# Tuning a minibinder against a single-stranded DNA-binding protein

The surface this binder covers lies mostly toward the C-terminus of the single-stranded DNA-binding protein from Faecalibacillus. It combines strands, an acidic stretch, a tail ending in hydrophobic residues, and a patch on a nearby helix. The binder is a 94-residue helical miniprotein. All structures and binding effects described here are computed, and none has been measured.

Target sequence: MLNLCEFQGRISNEPKYTMGEKSPVARFRLAVQRDFKGLDGKVKADYIDCSAFGKNAEVVDKYCRKGQMIIVKGRFQNGAPYDDNQGVRRFPSFLNIEKIYFVDHGNPKNPQEVEEEEPTVVQMGDIPF

Starting binder sequence: SELEGKSLAEISADMERLQGEGARDFAGVPKSDPQLQALRMAAAQMLLYFRRMKVRERRGRSTARALRRYEASRREFLPLSARLRARVRRAAAQ

The predicted pose of the binder on its target:
Amino acid sequence: MLNLCEFQGRISNEPKYTMGEKSPVARFRLAVQRDFKGLDGKVKADYIDCSAFGKNAEVVDKYCRKGQMIIVKGRFQNGAPYDDNQGVRRFPSFLNIEKIYFVDHGNPKNPQEVEEEEPTVVQMGDIPF
Amino acid sequence: SELEGKSLAEISADMERLQGEGARDFAGVPKSDPQLQALRMAAAQMLLYFRRMKVRERRGRSTARALRRYEASRREFLPLSARLRARVRRAAAQ
């Protein structure tokens, strides 16, 4: 079944790297700014919980930092259910990252600059050493 | 100064030379190595701004800002490369 998500946004917190049961995991939240102001007149962002596993977790740990603009591609996925401190069963969701692209729009302040219609990108796998 | 007045083809050849030297000289260095990590990030920045120069030239726009960013990344790359190469050569001589 088709399950593909693509987001461009800024990493909102320093990624956390841990060893899971079978492979390393890196987790962070991606802030995706909306194209318009909300009813309160402020520009709002959507926050995407992101998890990377294995080799992608290593790329995140080594090369991704809070504030960095990236593009991620992956699958929307439910995490393991858990009971919170109130005994309420929770069903978390996250983006399972499959590809990470580093992005530049020439000025790191704003990805919406009009110098180019599409962002210029690289992957760490583009480097031959 | 080394890149002043050079065409994109000349800049591409210089970048490809540096990438090829890295592929040859650092093949035995683990990806977890902190010096290699820093070097690979500098190389990624060079490639990013080179690709931006190509897009801007194709669209008839100024490449000056992208060139400055490329040059800055190259200035970070070169000493990292030299330092890692010296370390690799020392290890090979033992």
């Amino acid at each position: 079944m088709l399950n593909l998500c693509e987001f461009q946004g800024r990493i909102s917190n320093e990624p956390k790297y841990t060893m899971g049961e079978k492979s390393p995991v890196a987790r962070f939240r991606l802030a995706v700014q909306r194209d318009f102001k909300g009813l309160d007149g402020k520009v709002k962002a959507d926050y995407i919980d992101c998890s990377a596993f294995g080799k992608n977790a290593e790329v995140v740990d080594k090369y991704c930092r809070k504030g960095q603009m990236i593009i991620v591609k992956g699958r929307f996925q439910n995490g393991a259910p858990y009971d919170d401190n109130q005994g309420v069963r929770r069903f978390p969701s996250f983006l399972n990252i499959e590809k990470i692209y580093f992005v530049d729009h020439g000025n790191p302040k704003n990805p919406q600059e009009v110098e180019e219609e599409e962002p210029t990108v690289v992957q760490m796998g583009d480097i031959p050493f | 100064s080394e890149l002043e007045g050079k065409s994109l083809a000349e800049i591409s050849a210089d970048m490809e030379r540096l990438q090829g030297e890295g592929a040859r000289d650092f093949a035995g260095v683990p990806k977890s190595d902190p010096q290699l990590q820093a070097l690979r990030m500098a190389a990624a920045q060079m490639l990013l701004y080179f690709r931006r120069m190509k897009v801007r030239e194709r669209r008839g726009r100024s490449t000056a800002r992208a060139l400055r960013r490329y040059e800055a990344s190259r200035r970070e790359f070169l000493p990292l490369s030299a330092r890692l190469r010296a370390r690799v050569r020392r290890a090979a001589a033992q």

Most starting contacts come from the binder's helix 2. Along it, Gln37 and Met41 meet target Tyr63, while Arg40, Ala43 and Ala44 lie against the target's tail. Farther on, Leu48 rests on the target's strands and Arg52 pairs with target Asp104. Each step makes one or more swaps in the baseline, meaning the best binder so far, and is judged against it.

## 1. Positions 22, 40 and 47

Swapping glycine 22 to leucine, arginine 40 to serine and leucine 47 to glutamate is expected to reduce affinity sharply. The model finds no reliable placement, so the baseline stays.

In helix 1, Gly22 only grazes target Phe129. Arg40 hydrogen-bonds to target Tyr63 and the backbone of Met124 and Phe129, a span serine cannot cover. Glutamate at 47 would also bring negative charge beside target Asp126. Any of these changes could contribute.

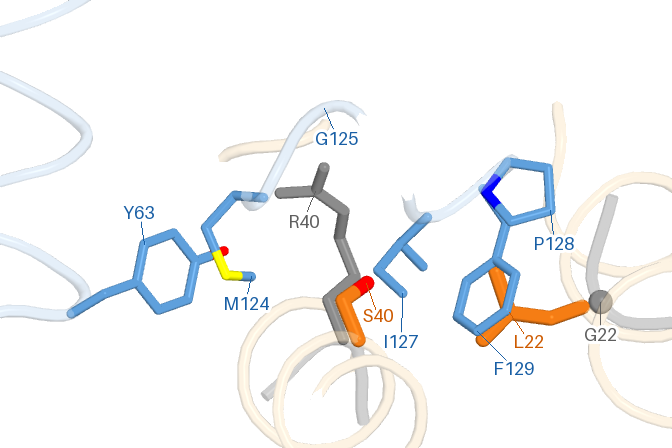
Arginine 40 to serine and glycine 22 to leucine are overlaid on the earlier pose, with old side chains gray, new ones orange, and target residues, including Tyr63, Met124 and Phe129, blue. Here and below, any dashes link polar atoms that lie close in one sampled model; only those that persist from model to model count as bonds in the text.

## 2. Position 65

With arginine 65 to tyrosine, predicted binding is reduced, and the swap is dropped.

Arg65, in helix 3, lies against target Asn107, whereas tyrosine just brushes target Asp104. Far away, binder Gln37 loses target Lys62 and Tyr63, suggesting that the effect spreads beyond the swapped site.

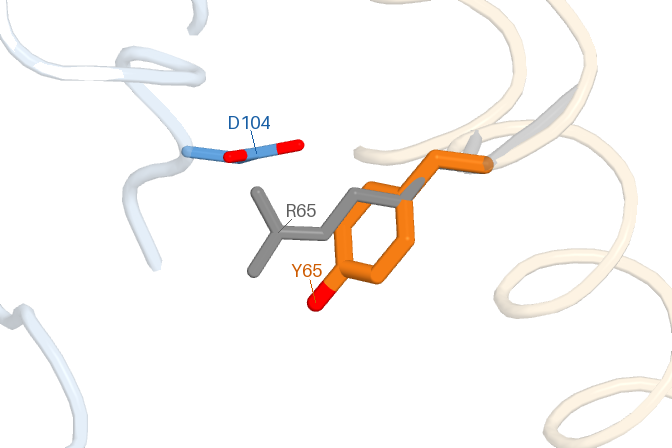
Arginine 65 to tyrosine appears near target Asp104, with the old binder overlaid on the new pose.

## 3. Positions 48, 55 and 65

Leucine 48 to histidine, valine 55 to tyrosine and arginine 65 to asparagine make the design less likely to bind, by the model. None is kept.

The binder shifts. Leu48 covers target Val103, Asp104 and Thr120 through Val122, but His48 instead meets target Tyr17 and hydrogen-bonds to Asp61. Tyr55, in helix 2, reaches target Glu117 through Pro119, where valine has no steady partner, and Asn65 makes only glancing contact. The new interactions apparently fail to repay those lost.

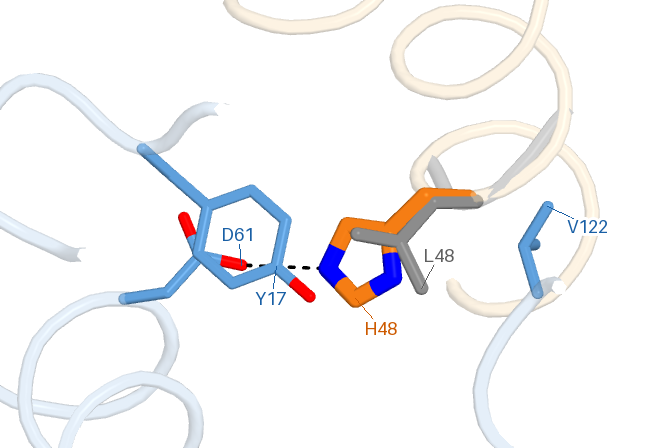
Leucine 48 to histidine is drawn with target Tyr17, Asp61 and Val122, the old binder superimposed on the new pose.

## 4. Positions 37, 44 and 52

After glutamine 37 to methionine, alanine 44 to valine and arginine 52 to tyrosine, predicted binding is greatly reduced. No convincing complex emerges, and the baseline holds.

Gln37 normally touches target Lys62 and Tyr63. Valine may crowd the spot where Ala44 meets target Met124 and Ile127, and tyrosine cannot reproduce Arg52's salt bridge to target Asp104. These effects cannot be separated here.

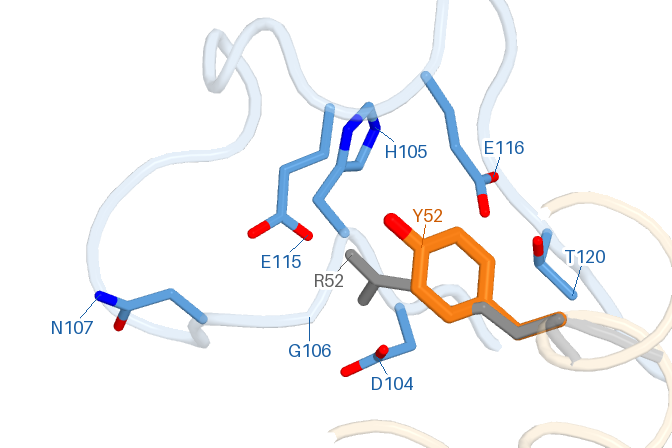
Arginine 52 to tyrosine is placed on the earlier pose near target Asp104, His105 and Thr120.

## 5. Positions 39 and 65

Changing leucine 39 to phenylalanine and arginine 65 to lysine leaves the design far less likely to bind, by the model. Both are discarded.

Leu39, in helix 2, contacts target Phe129, and Arg65 contacts target Asn107. Both swaps preserve the side chain's general character, yet the variant has no dependable pose. The contacts do not explain so large a loss.

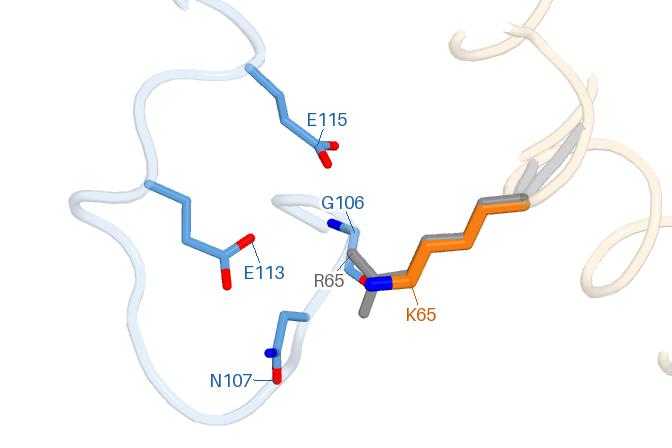
Arginine 65 to lysine is set on the earlier pose beside target Gly106, Asn107, Glu113 and Glu115.

## 6. Positions 40 and 48

Arginine 40 to leucine with leucine 48 to alanine is expected to reduce affinity severely, so the baseline remains.

The binding arrangement becomes uncertain. Leucine cannot supply Arg40's hydrogen bonds to target Tyr63 and the tail backbone, and alanine offers the target's strands much less nonpolar surface than Leu48. Two separate attachment points probably suffer at once.

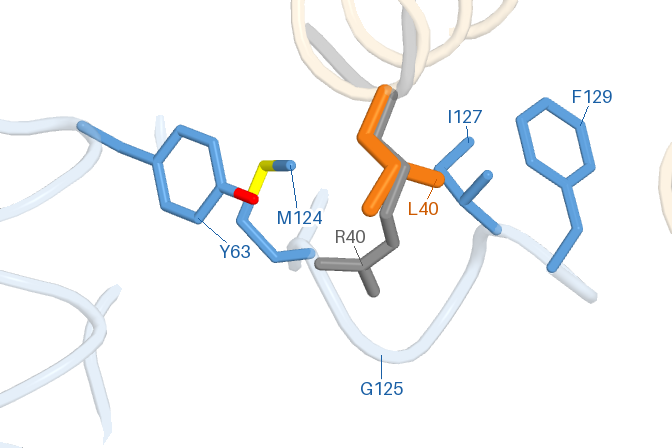
Arginine 40 to leucine is mapped onto the earlier pose among target Tyr63, Met124, Ile127 and Phe129.

## 7. Positions 51 and 59

Swapping arginine 51 to asparagine and arginine 59 to tyrosine is expected to enhance affinity. This pair in helix 2 enters the baseline.

Position 51 gives up a salt bridge to target Asp126 and a hydrogen bond to the Val121 backbone, resting on Thr120 instead. Arg59 hardly reaches target Glu116 and Glu117, but Tyr59 lies against both and hydrogen-bonds to the Glu116 backbone. Nearby, binder Val55 gains target Glu117, and binder Arg58 pairs with target Glu118. Closer engagement of the acidic stretch may explain the gain, though neither swap is tested alone.

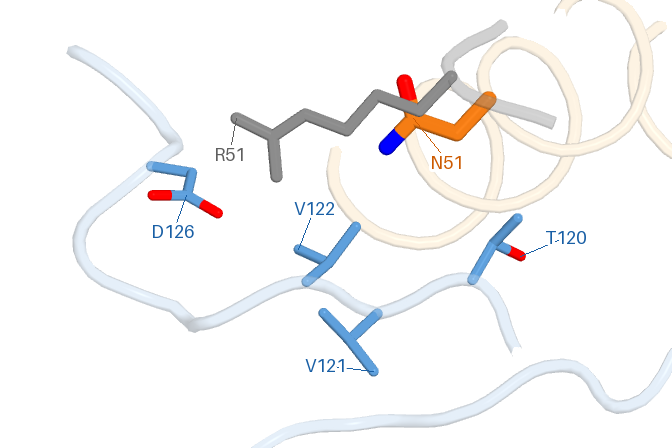
Arginine 51 to asparagine is shown with target Thr120, Val121, Val122 and Asp126.

## 8. Positions 23, 37 and 40

With alanine 23 to isoleucine, glutamine 37 to glutamate and arginine 40 to isoleucine, predicted binding is much reduced. The variant cannot be placed reliably and is set aside.

Ala23, in helix 1, touches target Pro128, and isoleucine adds bulk there. Glu37 might suit neighboring target Lys62, but Ile40 removes the side-chain hydrogen bonds to target Tyr63 and the tail, a plausible cost.

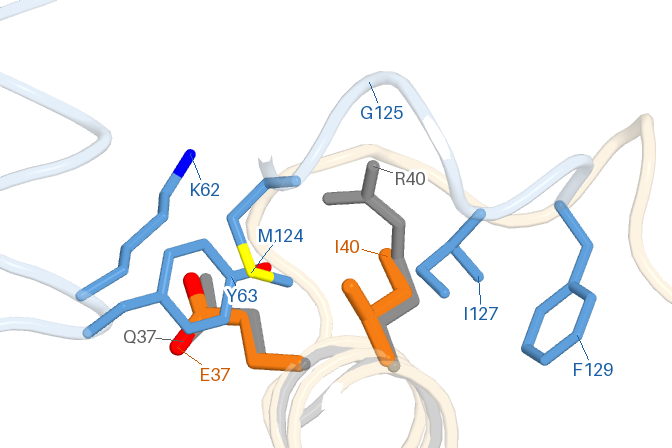
Arginine 40 to isoleucine and glutamine 37 to glutamate are overlaid on the earlier pose near target Lys62, Tyr63 and Phe129.

## 9. Positions 23, 43 and 48

Alanine 23 to tryptophan, alanine 43 to isoleucine and leucine 48 to isoleucine are together expected to reduce affinity greatly. The baseline stands.

Trp23 still meets target Pro128, and Ile43 keeps target Ile127 and Phe129, although binder Ala44 loses its contact with that Ile127. Ile48 touches only target Phe102 and Val122. Isoleucine branches closer to the backbone than leucine, so shape may matter here as well as hydrophobicity.

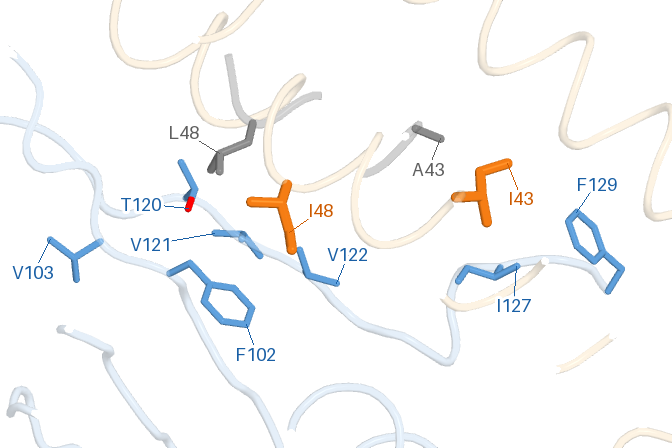
Leucine 48 to isoleucine and alanine 43 to isoleucine appear with target Phe102, Val122, Ile127 and Phe129.

## 10. Positions 23, 41 and 55

Alanine 23 to valine, methionine 41 to glutamate and valine 55 to lysine make binding far less likely, by the model. None carries forward.

No trustworthy pose results. Lys55 looks compatible with valine's partner, target Glu117, but Glu41 puts a charge where methionine lies on target Tyr63, and Val23 enlarges the side chain facing target Pro128. Either might outweigh a favorable charge pair.

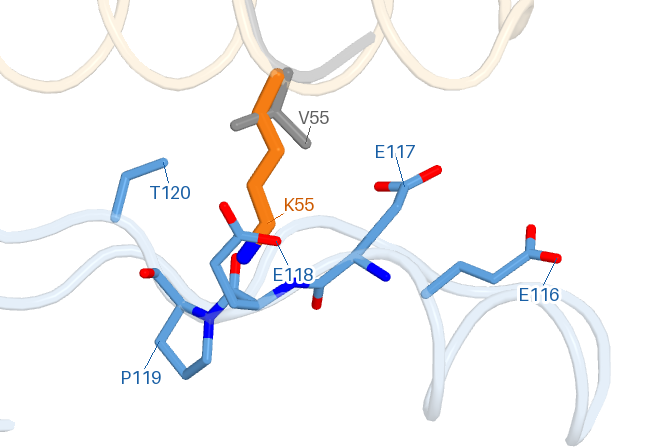
Valine 55 to lysine is placed on the earlier pose alongside target Glu116 through Thr120.

## 11. Positions 37 and 44

For glutamine 37 to tyrosine plus alanine 44 to lysine, predicted binding is strongly reduced, and both are rejected.

The model settles on no clear complex. Tyrosine adds bulk by target Lys62 and Tyr63, while lysine brings a long, charged chain where Ala44 fits against target Met124 and Ile127. That nonpolar site probably accommodates charge poorly.

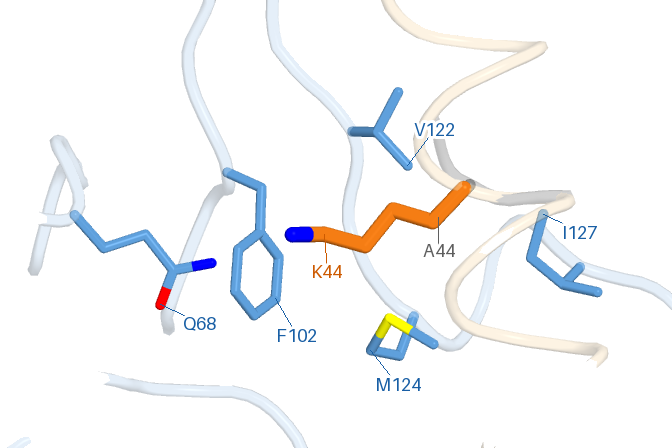
Alanine 44 to lysine is set on the earlier pose among target Phe102, Val122, Met124 and Ile127.

## 12. Positions 37 and 55

Combining glutamine 37 to methionine with valine 55 to tyrosine is expected to reduce affinity. The baseline is retained.

The binder moves, and position 37 trades target Lys62 and Tyr63 for Ile71. Tyr55 extends beyond target Glu117 to Glu118 and Pro119. Meanwhile, binder Leu47 loses target Val122, and binder Leu48 loses target Val103 and Asp104. The local gains seem to come at the expense of central packing.

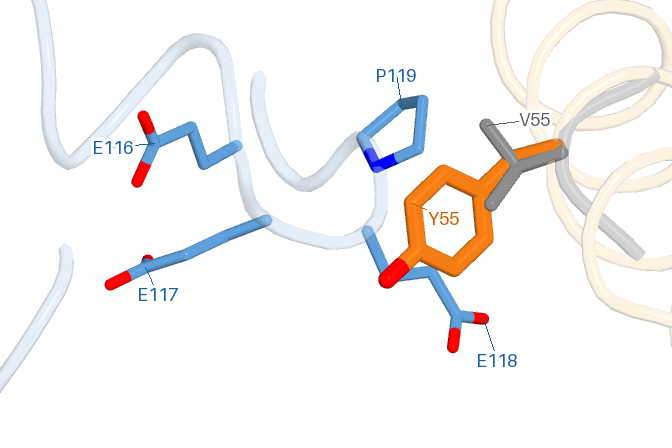
Valine 55 to tyrosine is drawn beside target Glu116 through Pro119, with the old binder fitted onto the new pose.

## 13. Position 37

On its own, glutamine 37 to tyrosine makes the design less likely to bind, by the model. Glutamine stays.

The ring leaves target Lys62 and Tyr63 for Lys55, Val59 and Met124. Binder Met41 and Leu48 gain target Phe102, but binder Ala44, Arg52 and Tyr59 lose target Met124, Thr120 and Glu117, respectively. One larger side chain appears to disturb the fit along much of helix 2.

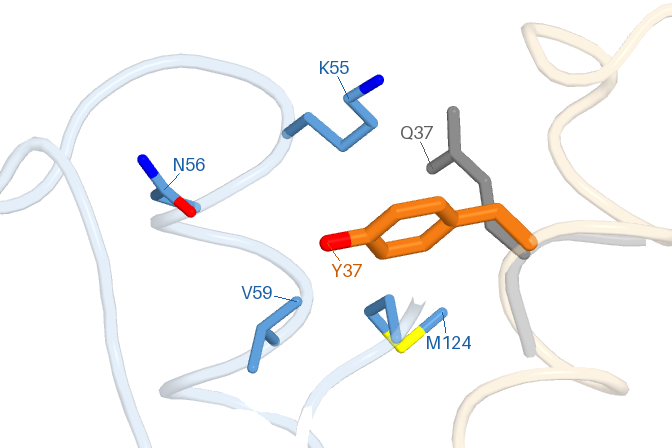
Glutamine 37 to tyrosine appears with target Lys55, Val59 and Met124, the old binder overlaid on the new pose.

## 14. Position 52

Swapping arginine 52 to lysine is expected to reduce affinity sharply, so arginine is kept.

In the baseline, Arg52 forms salt bridges with target Asp104 and Glu117 and hydrogen-bonds to the target backbone at Asp104, His105 and Glu118. Lysine retains only the Glu117 bridge and contact with target Thr120. Since the charge is the same, the loss likely reflects arginine's longer reach and its flat guanidinium group, which can serve several partners at once.

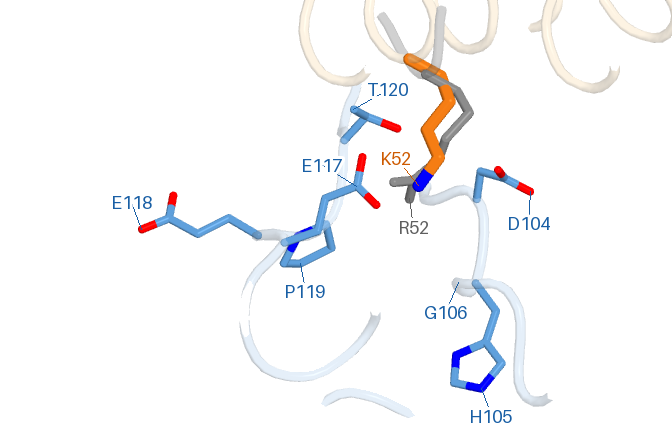
Arginine 52 to lysine is shown among target Asp104, His105, Glu117, Glu118 and Thr120.

## 15. Position 48

With leucine 48 to histidine alone, predicted binding is greatly reduced. The swap is abandoned.

The variant has no well-defined placement. Leu48 sits against a patch that includes target Val103, Val121 and Val122, where a flat, polar ring is presumably a poor substitute. This step shows that position 48 is sensitive by itself.

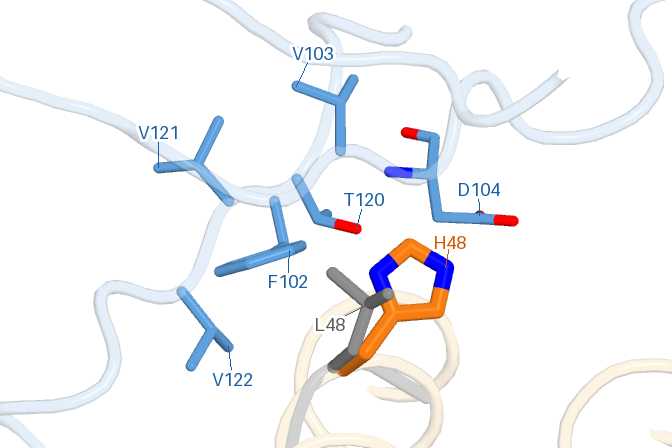
Leucine 48 to histidine is mapped onto the earlier pose near target Phe102 through Asp104 and Thr120 through Val122.

## 16. Positions 19, 48 and 59

Glutamine 19 to phenylalanine, leucine 48 to glutamine and tyrosine 59 to arginine leave the design much less likely to bind, by the model. The baseline continues.

With no secure pose, only the old contacts offer clues. Gln19, in helix 1, touches target Pro128. Gln48 brings a polar amide to the target's strands, and Arg59 removes the tyrosine lying on target Glu116 and Glu117. Each change may share in the loss.

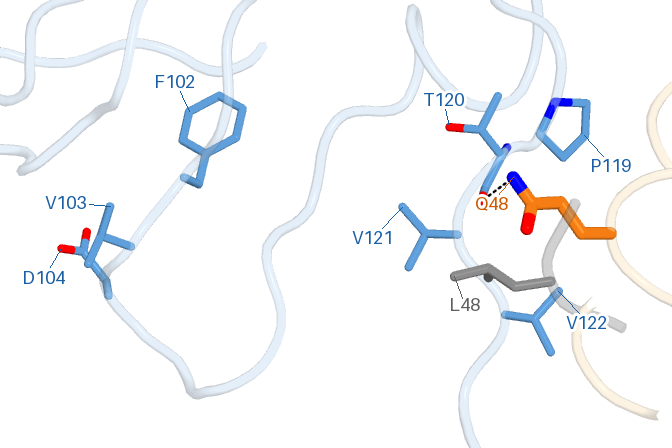
Leucine 48 to glutamine is drawn with target Phe102 through Asp104 and Pro119 through Val122.

## 17. Position 55

For valine 55 to threonine, predicted binding is improved, and the variant becomes the baseline.

Both side chains rest against target Glu117, and binder Arg52 loses its hydrogen bond to the target Glu118 backbone, so the contacts alone do not explain the gain. Threonine keeps roughly valine's shape while adding a hydroxyl, which may suit these polar surroundings.

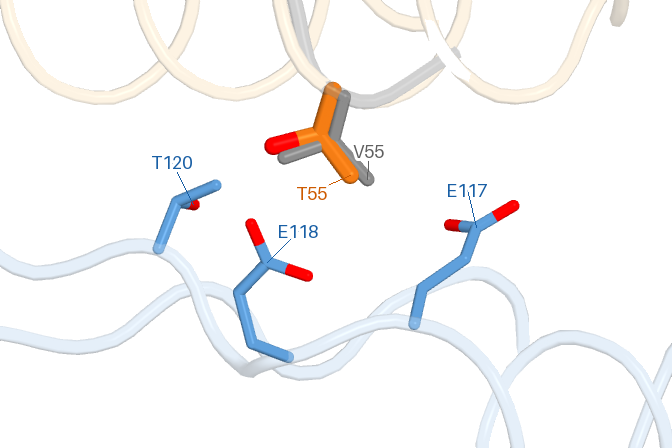
Valine 55 to threonine appears beside target Glu117, Glu118 and Thr120.

## 18. Positions 22, 39 and 48

Glycine 22 to glutamine, leucine 39 to methionine and leucine 48 to glutamine are expected to reduce affinity steeply. All are dropped.

The model cannot position this binder with confidence. Gly22 and Leu39 both border target Phe129, so the first two swaps may disturb its seat. The third again puts a polar group against the target's strand valines.

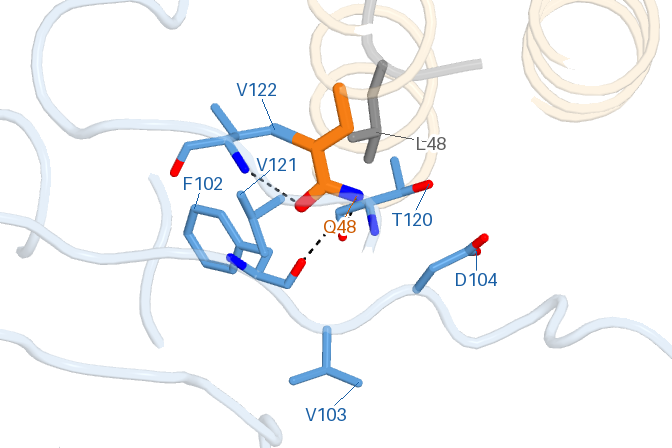
Leucine 48 to glutamine is shown near target Phe102, Val103, Val121 and Val122.

## 19. Positions 31, 49 and 65

Lysine 31 to methionine, tyrosine 49 to arginine and arginine 65 to serine make the design more likely to bind, by the model. All three are kept.

In a binder loop, position 31 loses its hydrogen bond to the target Phe129 backbone and now only skims Lys62 and Phe129. Ser65 lets go of target Asn107. In helix 2, Arg49 turns tyrosine's packing against target Asp104 into a salt bridge, as binder Arg52 gives up its own bridge there.

Binder Phe26 also gains target Phe129, binder Leu48 gains target Phe102, and binder Asn51 moves from target Thr120 to a hydrogen bond with the Val121 backbone. The new pairing and packing may both help, but no single swap can be credited.

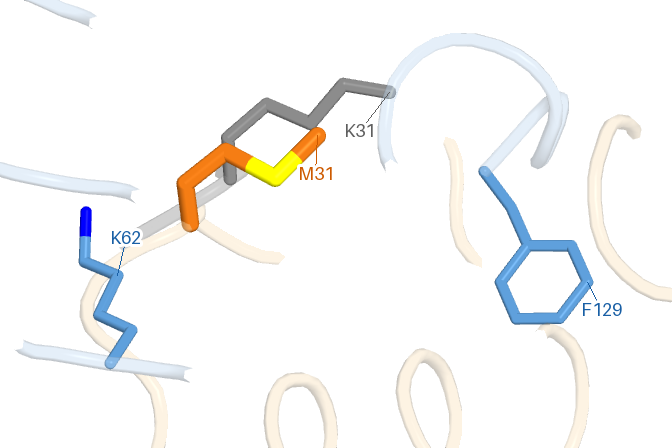
Lysine 31 to methionine is drawn with target Lys62 and Phe129.

## The resulting design

The best design is the baseline from step 19, which is far more likely to bind than the start, by the model. It carries Asn51 and Tyr59 from step 7, Thr55 from step 17, and Met31, Arg49 and Ser65 from step 19.

Final binder sequence: SELEGKSLAEISADMERLQGEGARDFAGVPMSDPQLQALRMAAAQMLLRFNRMKTRERYGRSTASALRRYEASRREFLPLSARLRARVRRAAAQ

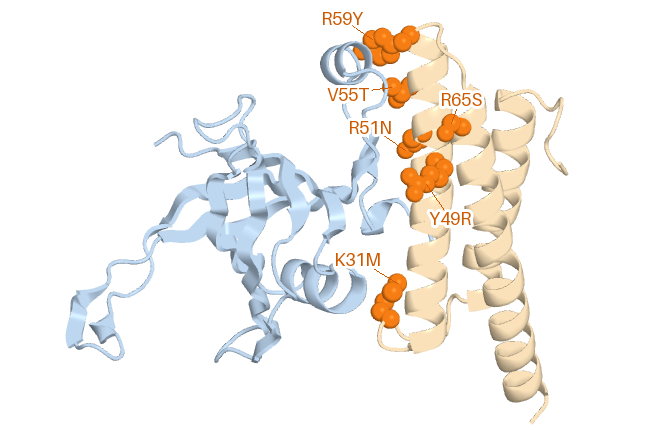
The whole final complex has the target in pale blue and the binder in pale orange, with side chains that differ from the start as orange spheres.

## What this target wants from a binder

The predictions favor a helix with a closely fitted hydrophobic middle. Binder Leu48 covers the target's strands, while small alanines at 43 and 44 lie against its tail. Binder Phe26, Leu36, Leu39 and Phe77 surround target Phe129. Glutamine is preferred at 37, and Arg40 links target Tyr63 to the tail backbone, although the evidence for positions 40, 43 and 44 comes only from combined swaps.

Toward the target's acidic residues, the predictions favor arginines and hydrogen-bonding groups. In the final model, binder Arg49 and Arg69 pair with target Asp104, and binder Arg52, Arg56, Arg58 and Arg61 engage the target glutamates from Glu113 to Glu118. Binder Asn51 and Tyr59 hydrogen-bond to the target backbone, and Thr55 to target Thr120. Positive charge is not needed everywhere, since the favored design gives up arginines at 51, 59 and 65.

The predictions argue most directly against histidine at 48, lysine at 52 and tyrosine at 37, each tested alone. More tentatively, they discourage other replacements of Leu48, removal of Arg40, added bulk or charge against the hydrophobic tail, and large side chains that gain local contacts while displacing the rest of the helix.